The target is an antifreeze protein from Mycenaceae.

Target sequence: MALNLNYAANTYLAVTLPASSSYLQAPASLGLLHPGVAHVGQVGAMADVQLVSVPKDEWEVSEAKRAEILAAFKAVGRVDVQEPKQRAKRGGDEL

Starting binder sequence: MSSSKKLDKILIRIAKILARSVKRIVEENWETLSYEDANRIAVTADSIMRALRESSGEKSIIDEIHYKMKKVLTEFKLHQ

All structures here, and all verdicts on whether an edit helps, harms or spares binding, come from computation rather than measurement.

## Trial 1: Lys16 to Ala

What happens if the binder's Lys16, which lies in helix 1 against the target's Leu95, shrinks to Ala? Predicted affinity holds steady, so the starting design remains the running best. Ala16 loses the contact, and binder Arg20 loses its hydrogen bond to Leu95's backbone, suggesting that this attachment contributes little.

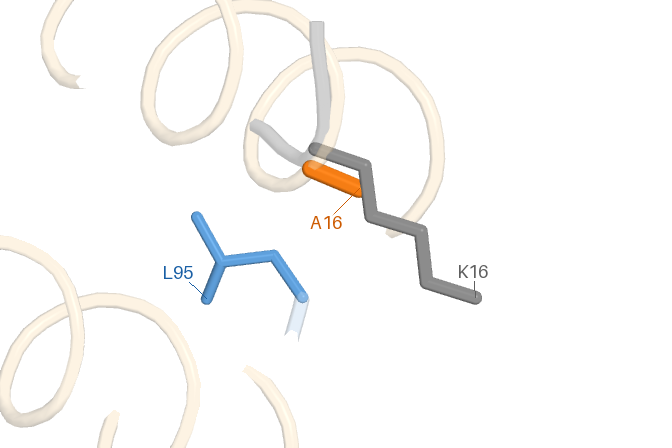
Lys16 to Ala near target Leu95, with the old side chain gray, the new one orange and target residues blue. Here and below, any dashes link polar atoms that lie close in one sampled model; the discussion ignores those that don't recur across predictions.

## Trial 2: Tyr67 to Phe

In helix 3, binder Tyr67 rests against target Thr16 and Arg78 and hydrogen-bonds to Asp80. Does removing its hydroxyl matter? The complex is predicted to be about as stable, and Tyr stays. Phe67 gives up the hydrogen bond but keeps the packing, so the ring is probably the useful part.

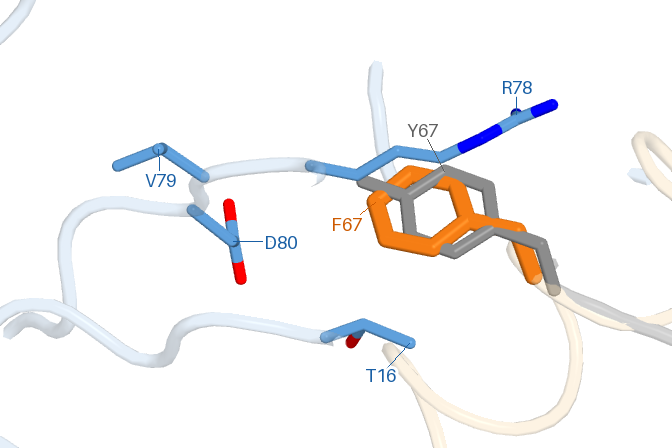
Tyr67 to Phe, with target Thr16, Arg78 and Asp80.

## Trial 3: Glu31 to Asp

Binder Glu31 sits in a loop and makes no lasting contact with the target. What does shortening it to Asp do? Predicted affinity is higher, and the edit joins the running best. Asp31 finds no regular partner either. Binder Thr74 now meets target Val49, but the contacts offer no clear explanation.

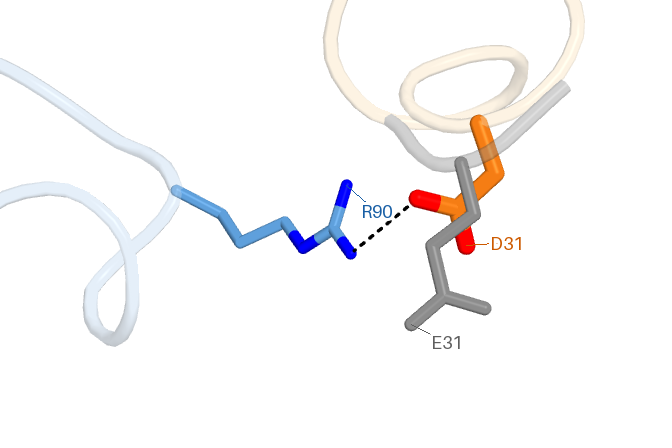
Glu31 to Asp, with target Arg90.

## Trial 4: Thr74 to Ile

How does Ile fare in place of binder Thr74, which touches target Val43 and Val49 from helix 3? It is predicted to destabilize the complex and is dropped. Ile74 keeps only Val49, while binder Lys70 moves from target Met46, Asp48 and Val49 toward Thr16. Though hydrophobic, Ile may be too bulky for this spot.

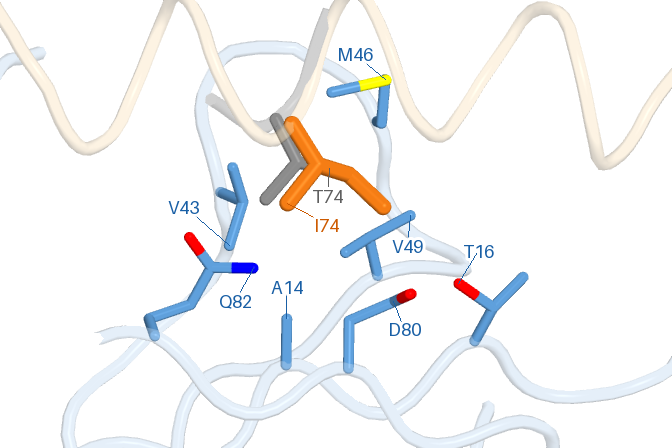
Thr74 to Ile, with target Val43, Met46 and Val49.

## Trial 5: His79 to Asn

Past helix 3, binder His79 hydrogen-bonds to target Tyr7 and, through its own backbone, to Arg87. What if it becomes Asn? Predicted affinity is lower, so His is retained. Asn79 loses these bonds and leans on target Lys85 instead, perhaps because it lacks the ring's reach toward Tyr7.

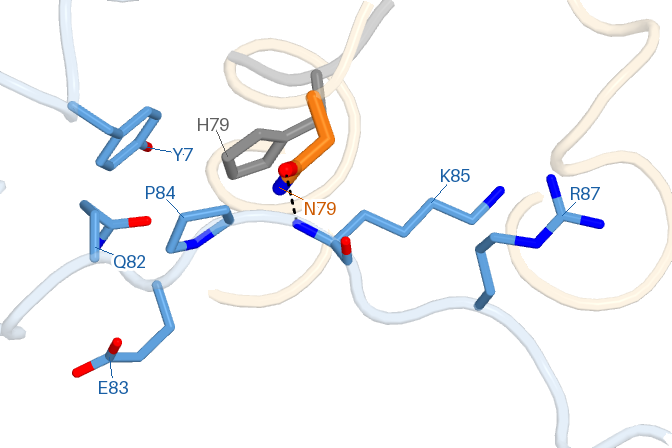
His79 to Asn, with target Tyr7, Lys85 and Arg87.

## Trial 6: Val43 to Thr

The binder's own Val43, in helix 2, only grazes target Ala45. What follows from swapping it for the similarly shaped but polar Thr? The edit is predicted to stabilize the complex and is carried forward. Thr43 grazes Ala45 just as lightly, and binder Thr74 lets go of target Val49. A hydroxyl may suit the interface's edge, though the contacts do not account for the gain.

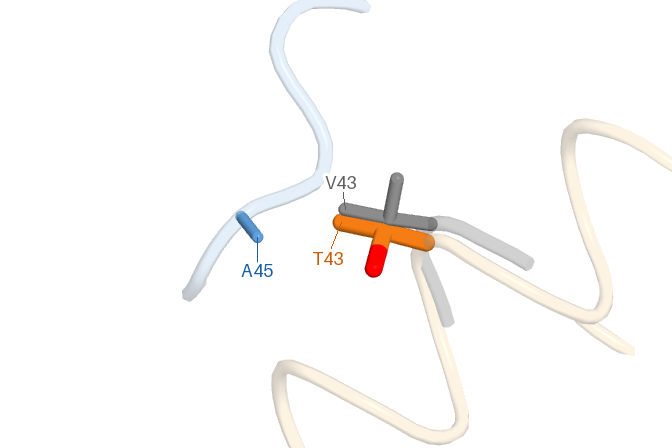
Binder Val43 to Thr, with target Ala45.

## Trial 7: Ala42 to Gly

Next door, binder Ala42 brushes target Met46. What does Gly do here? Predicted affinity is much lower, and Ala stays. Gly42 no longer reaches Met46, and its flexible backbone probably also loosens helix 2.

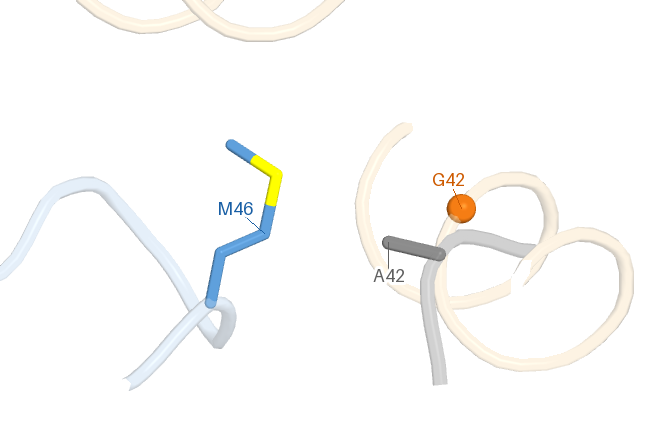
Ala42 to Gly, with target Met46.

## Trial 8: Lys70 to Arg

From helix 3, binder Lys70 lies along target Met46 and Asp48, forming a salt bridge with the latter. How does Arg, with the same charge, compare? It is predicted to destabilize the complex severely and is discarded. Arg70 keeps the salt bridge and Met46 but fits less closely against Asp48, and binder Leu73 loses Met46. The broader tip likely disturbs the packing around that methionine.

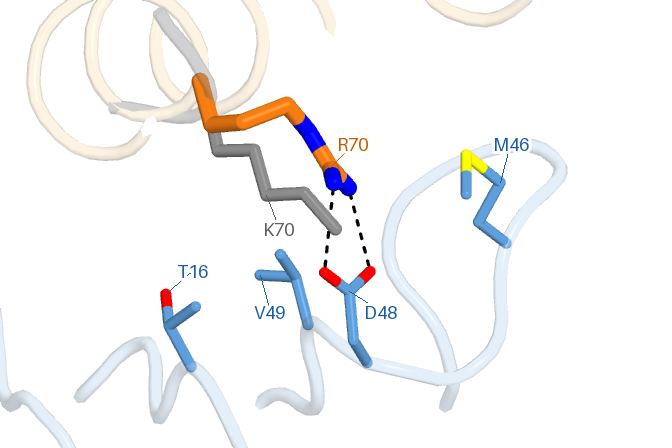
Lys70 to Arg, with target Met46 and Asp48.

## Trial 9: Lys77 to Leu

Late in helix 3, binder Lys77 touches the target's Val43. What happens with Leu in its place? Predicted affinity is much higher, making this the new running best. Leu77 keeps the same partner, and a compact, uncharged side chain plausibly suits valine better. Elsewhere, binder Asp31 trades a salt bridge with target Arg87 for a hydrogen bond from its own backbone, and also engages Ala88.

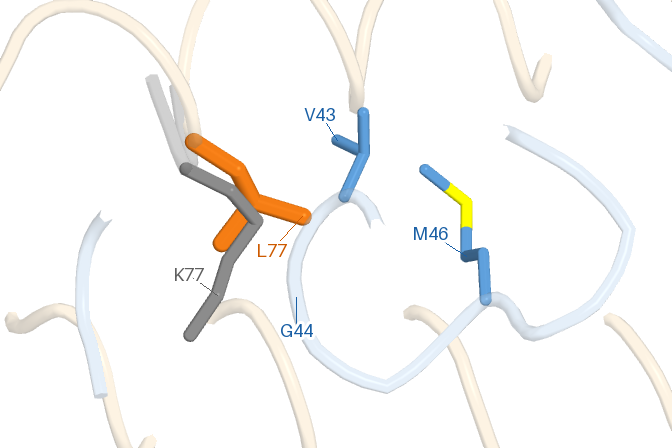
Lys77 to Leu, with target Val43, Gly44 and Met46.

## Trial 10: Glu64 to Asp

Binder Glu64, in helix 3, forms a salt bridge with target Arg78. What if it is shortened to Asp? The predicted stability of the complex barely moves, and Glu remains. Asp64 makes the same bridge, so the exact length seems unimportant.

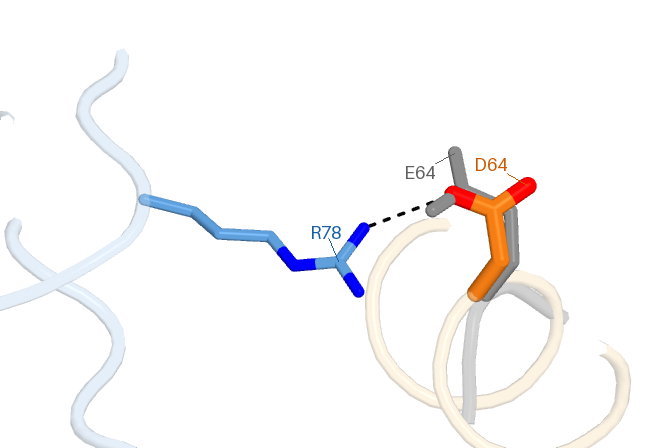
Glu64 to Asp, with target Arg78.

## Trial 11: Glu64 to Ile

And if binder Glu64, the charged partner of target Arg78, becomes the uncharged Ile? Predicted affinity is again about the same, leaving the running best as it is. Ile64 merely skims Arg78. The salt bridge thus appears dispensable, as ion pairs exposed to water often are.

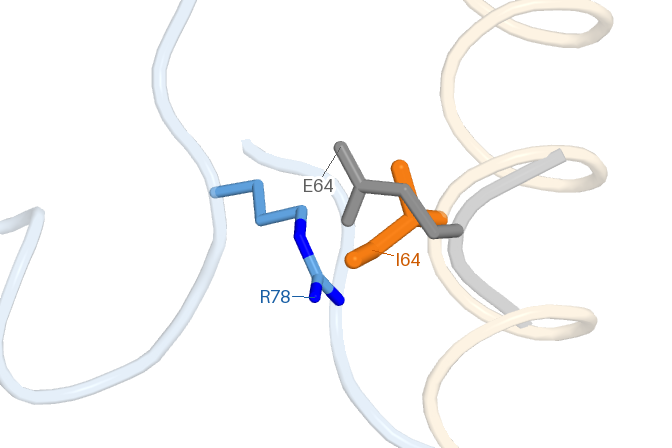
Glu64 to Ile, with target Arg78.

## Trial 12: Tyr35 to Phe

In helix 2, binder Tyr35 covers target Met1 and Ala2 and hydrogen-bonds to Met1's backbone. How does Phe perform? It is predicted to leave the complex about as stable and is not adopted. The packing survives without the hydrogen bond, so the ring seems sufficient, as at binder position 67.

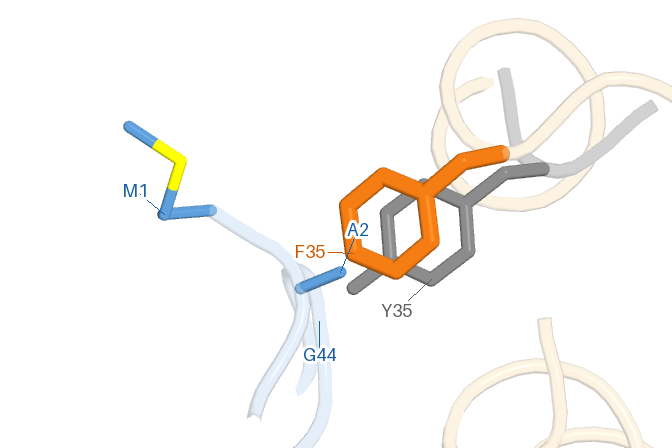
Tyr35 to Phe, with target Met1 and Ala2.

## Trial 13: Ala42 to Leu

Binder Ala42 now sits against target Met46. What does enlarging it to Leu do? Predicted affinity is far lower, so the edit is rejected. Leu42 reaches target Ala45 as well as Met46, but the binder moves on the target, and its Trp30 loses target Lys85 and Arg87. Since Gly also fares poorly, this position seems to need a methyl group and have room for little more.

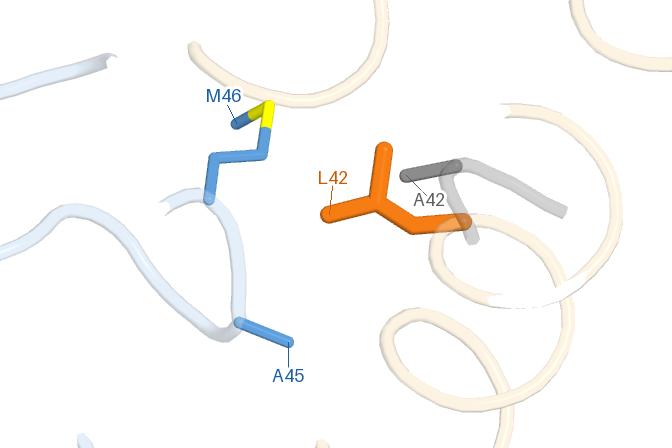
Ala42 to Leu, with target Ala45 and Met46.

## Trial 14: Glu64 to Pro

What if Pro replaces binder Glu64, still paired with target Arg78? This is predicted to destabilize the complex greatly, and Glu is kept. Pro64 is out of touch with the target, and binder Ala42 and Lys70 both lose target Met46. Ile manages without the salt bridge, so the likelier cause is proline distorting helix 3, as it cannot donate a backbone hydrogen bond.

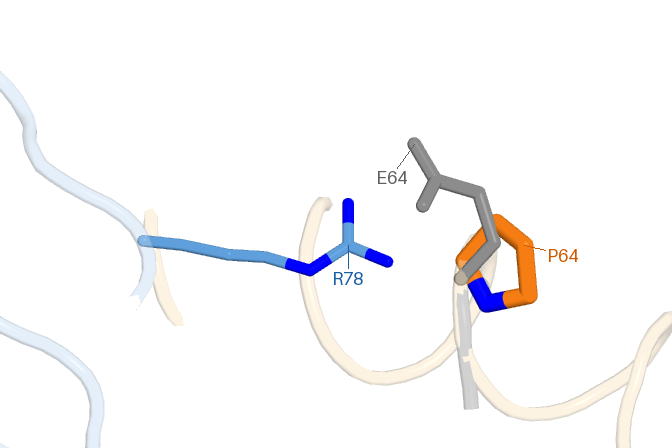
Glu64 to Pro, with target Arg78.

## Trial 15: Leu78 to Glu

At the end of helix 3, binder Leu78 nestles among target Val43, Leu51 and Gln82. How does Glu do there? Predicted affinity is sharply lower, and Leu stays. Glu78 keeps Gln82 and hydrogen-bonds to target Tyr7 but abandons Val43 and Leu51. A new polar bond apparently cannot repay the loss of that hydrophobic packing.

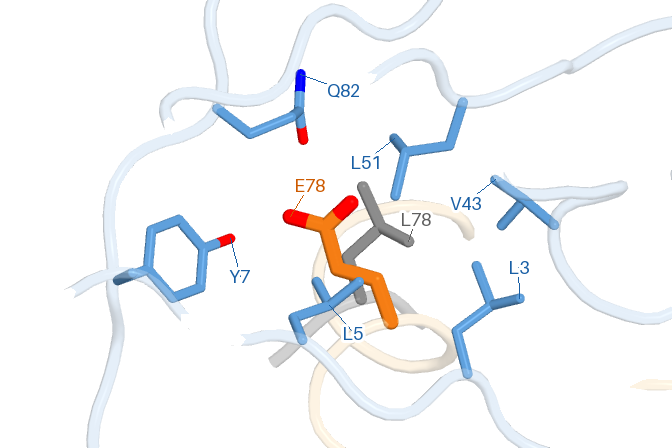
Leu78 to Glu, with target Tyr7, Val43, Leu51 and Gln82.

## Trial 16: Leu77 to Met

Binder Leu77 rests on target Val43. What comes of trying Met, another hydrophobic residue? The edit is predicted to destabilize the complex and is set aside. Met77 touches target Met46 as well as Val43, but binder Trp30 and Asp31 lose their backbone bonds to target Arg87. Branched Leu may seat the binder better than the long, flexible Met or Lys.

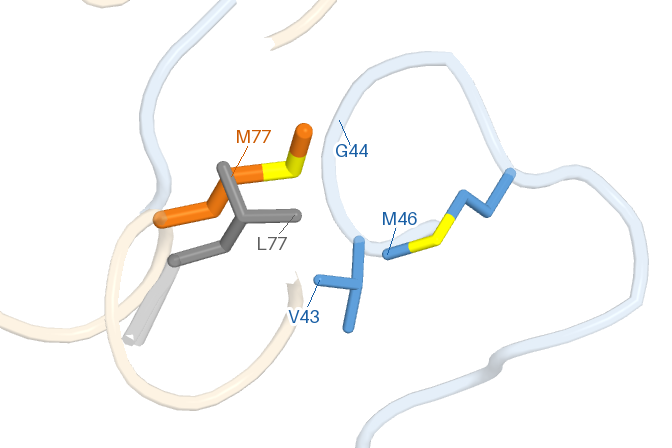
Leu77 to Met, with target Val43 and Met46.

## Trial 17: Asp31 to Glu

Binder Asp31 now bonds through its backbone to target Arg87, lies against Ala88 and hydrogen-bonds to that residue's backbone. What does restoring Glu do? Predicted affinity is essentially unchanged, and Asp remains. Glu31 loses the hydrogen bond to Ala88, keeps the rest and reaches target Lys89. Asp's earlier advantage therefore seems to depend on the surrounding design.

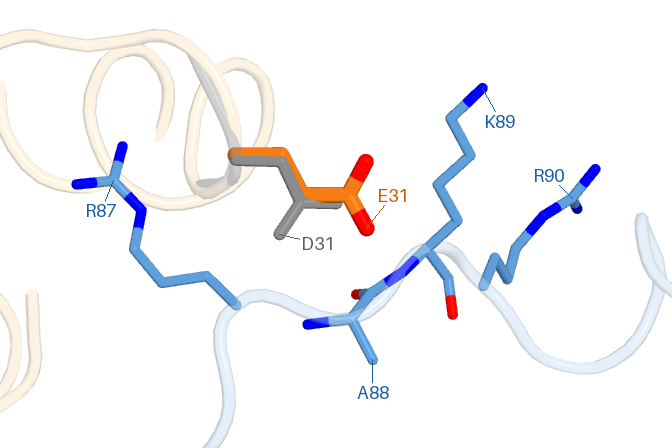
Asp31 to Glu, with target Arg87, Ala88 and Lys89.

## What this target wants

The best design carries the binder edits Glu31 to Asp, Val43 to Thr and Lys77 to Leu. Its interface is modelled with confidence, and its predicted affinity is much higher than the starting design's.

Final binder sequence: MSSSKKLDKILIRIAKILARSVKRIVEENWDTLSYEDANRIATTADSIMRALRESSGEKSIIDEIHYKMKKVLTEFLLHQ

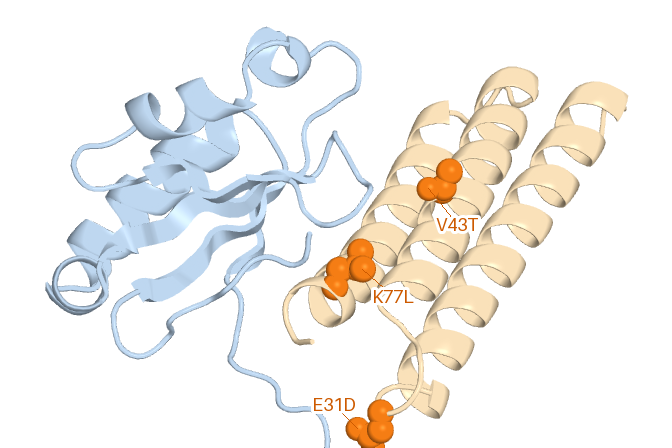
The final complex, with the target pale blue, the binder pale orange and the side chains that differ from the start as orange spheres.

The predictions favor a binder that fits closely over the target's Val43, Met46 and Leu51, mainly through helix 3. That means Leu at binder positions 77 and 78, the small Thr at 74, Ala at 42, and a slender Lys at 70 that spans target Met46 and pairs with Asp48. His is preferred at binder position 79, facing target Tyr7, and Thr at 43, on the rim.

Other binder positions look more forgiving. Tyr or Phe serves at 35 and 67, either acidic residue works at 31 in the final design, and the charges at 16 and 64 appear optional. The predictions argue against extra bulk around target Met46, a charge facing target Val43 and Leu51, and Gly or Pro at the helical positions where they are tried.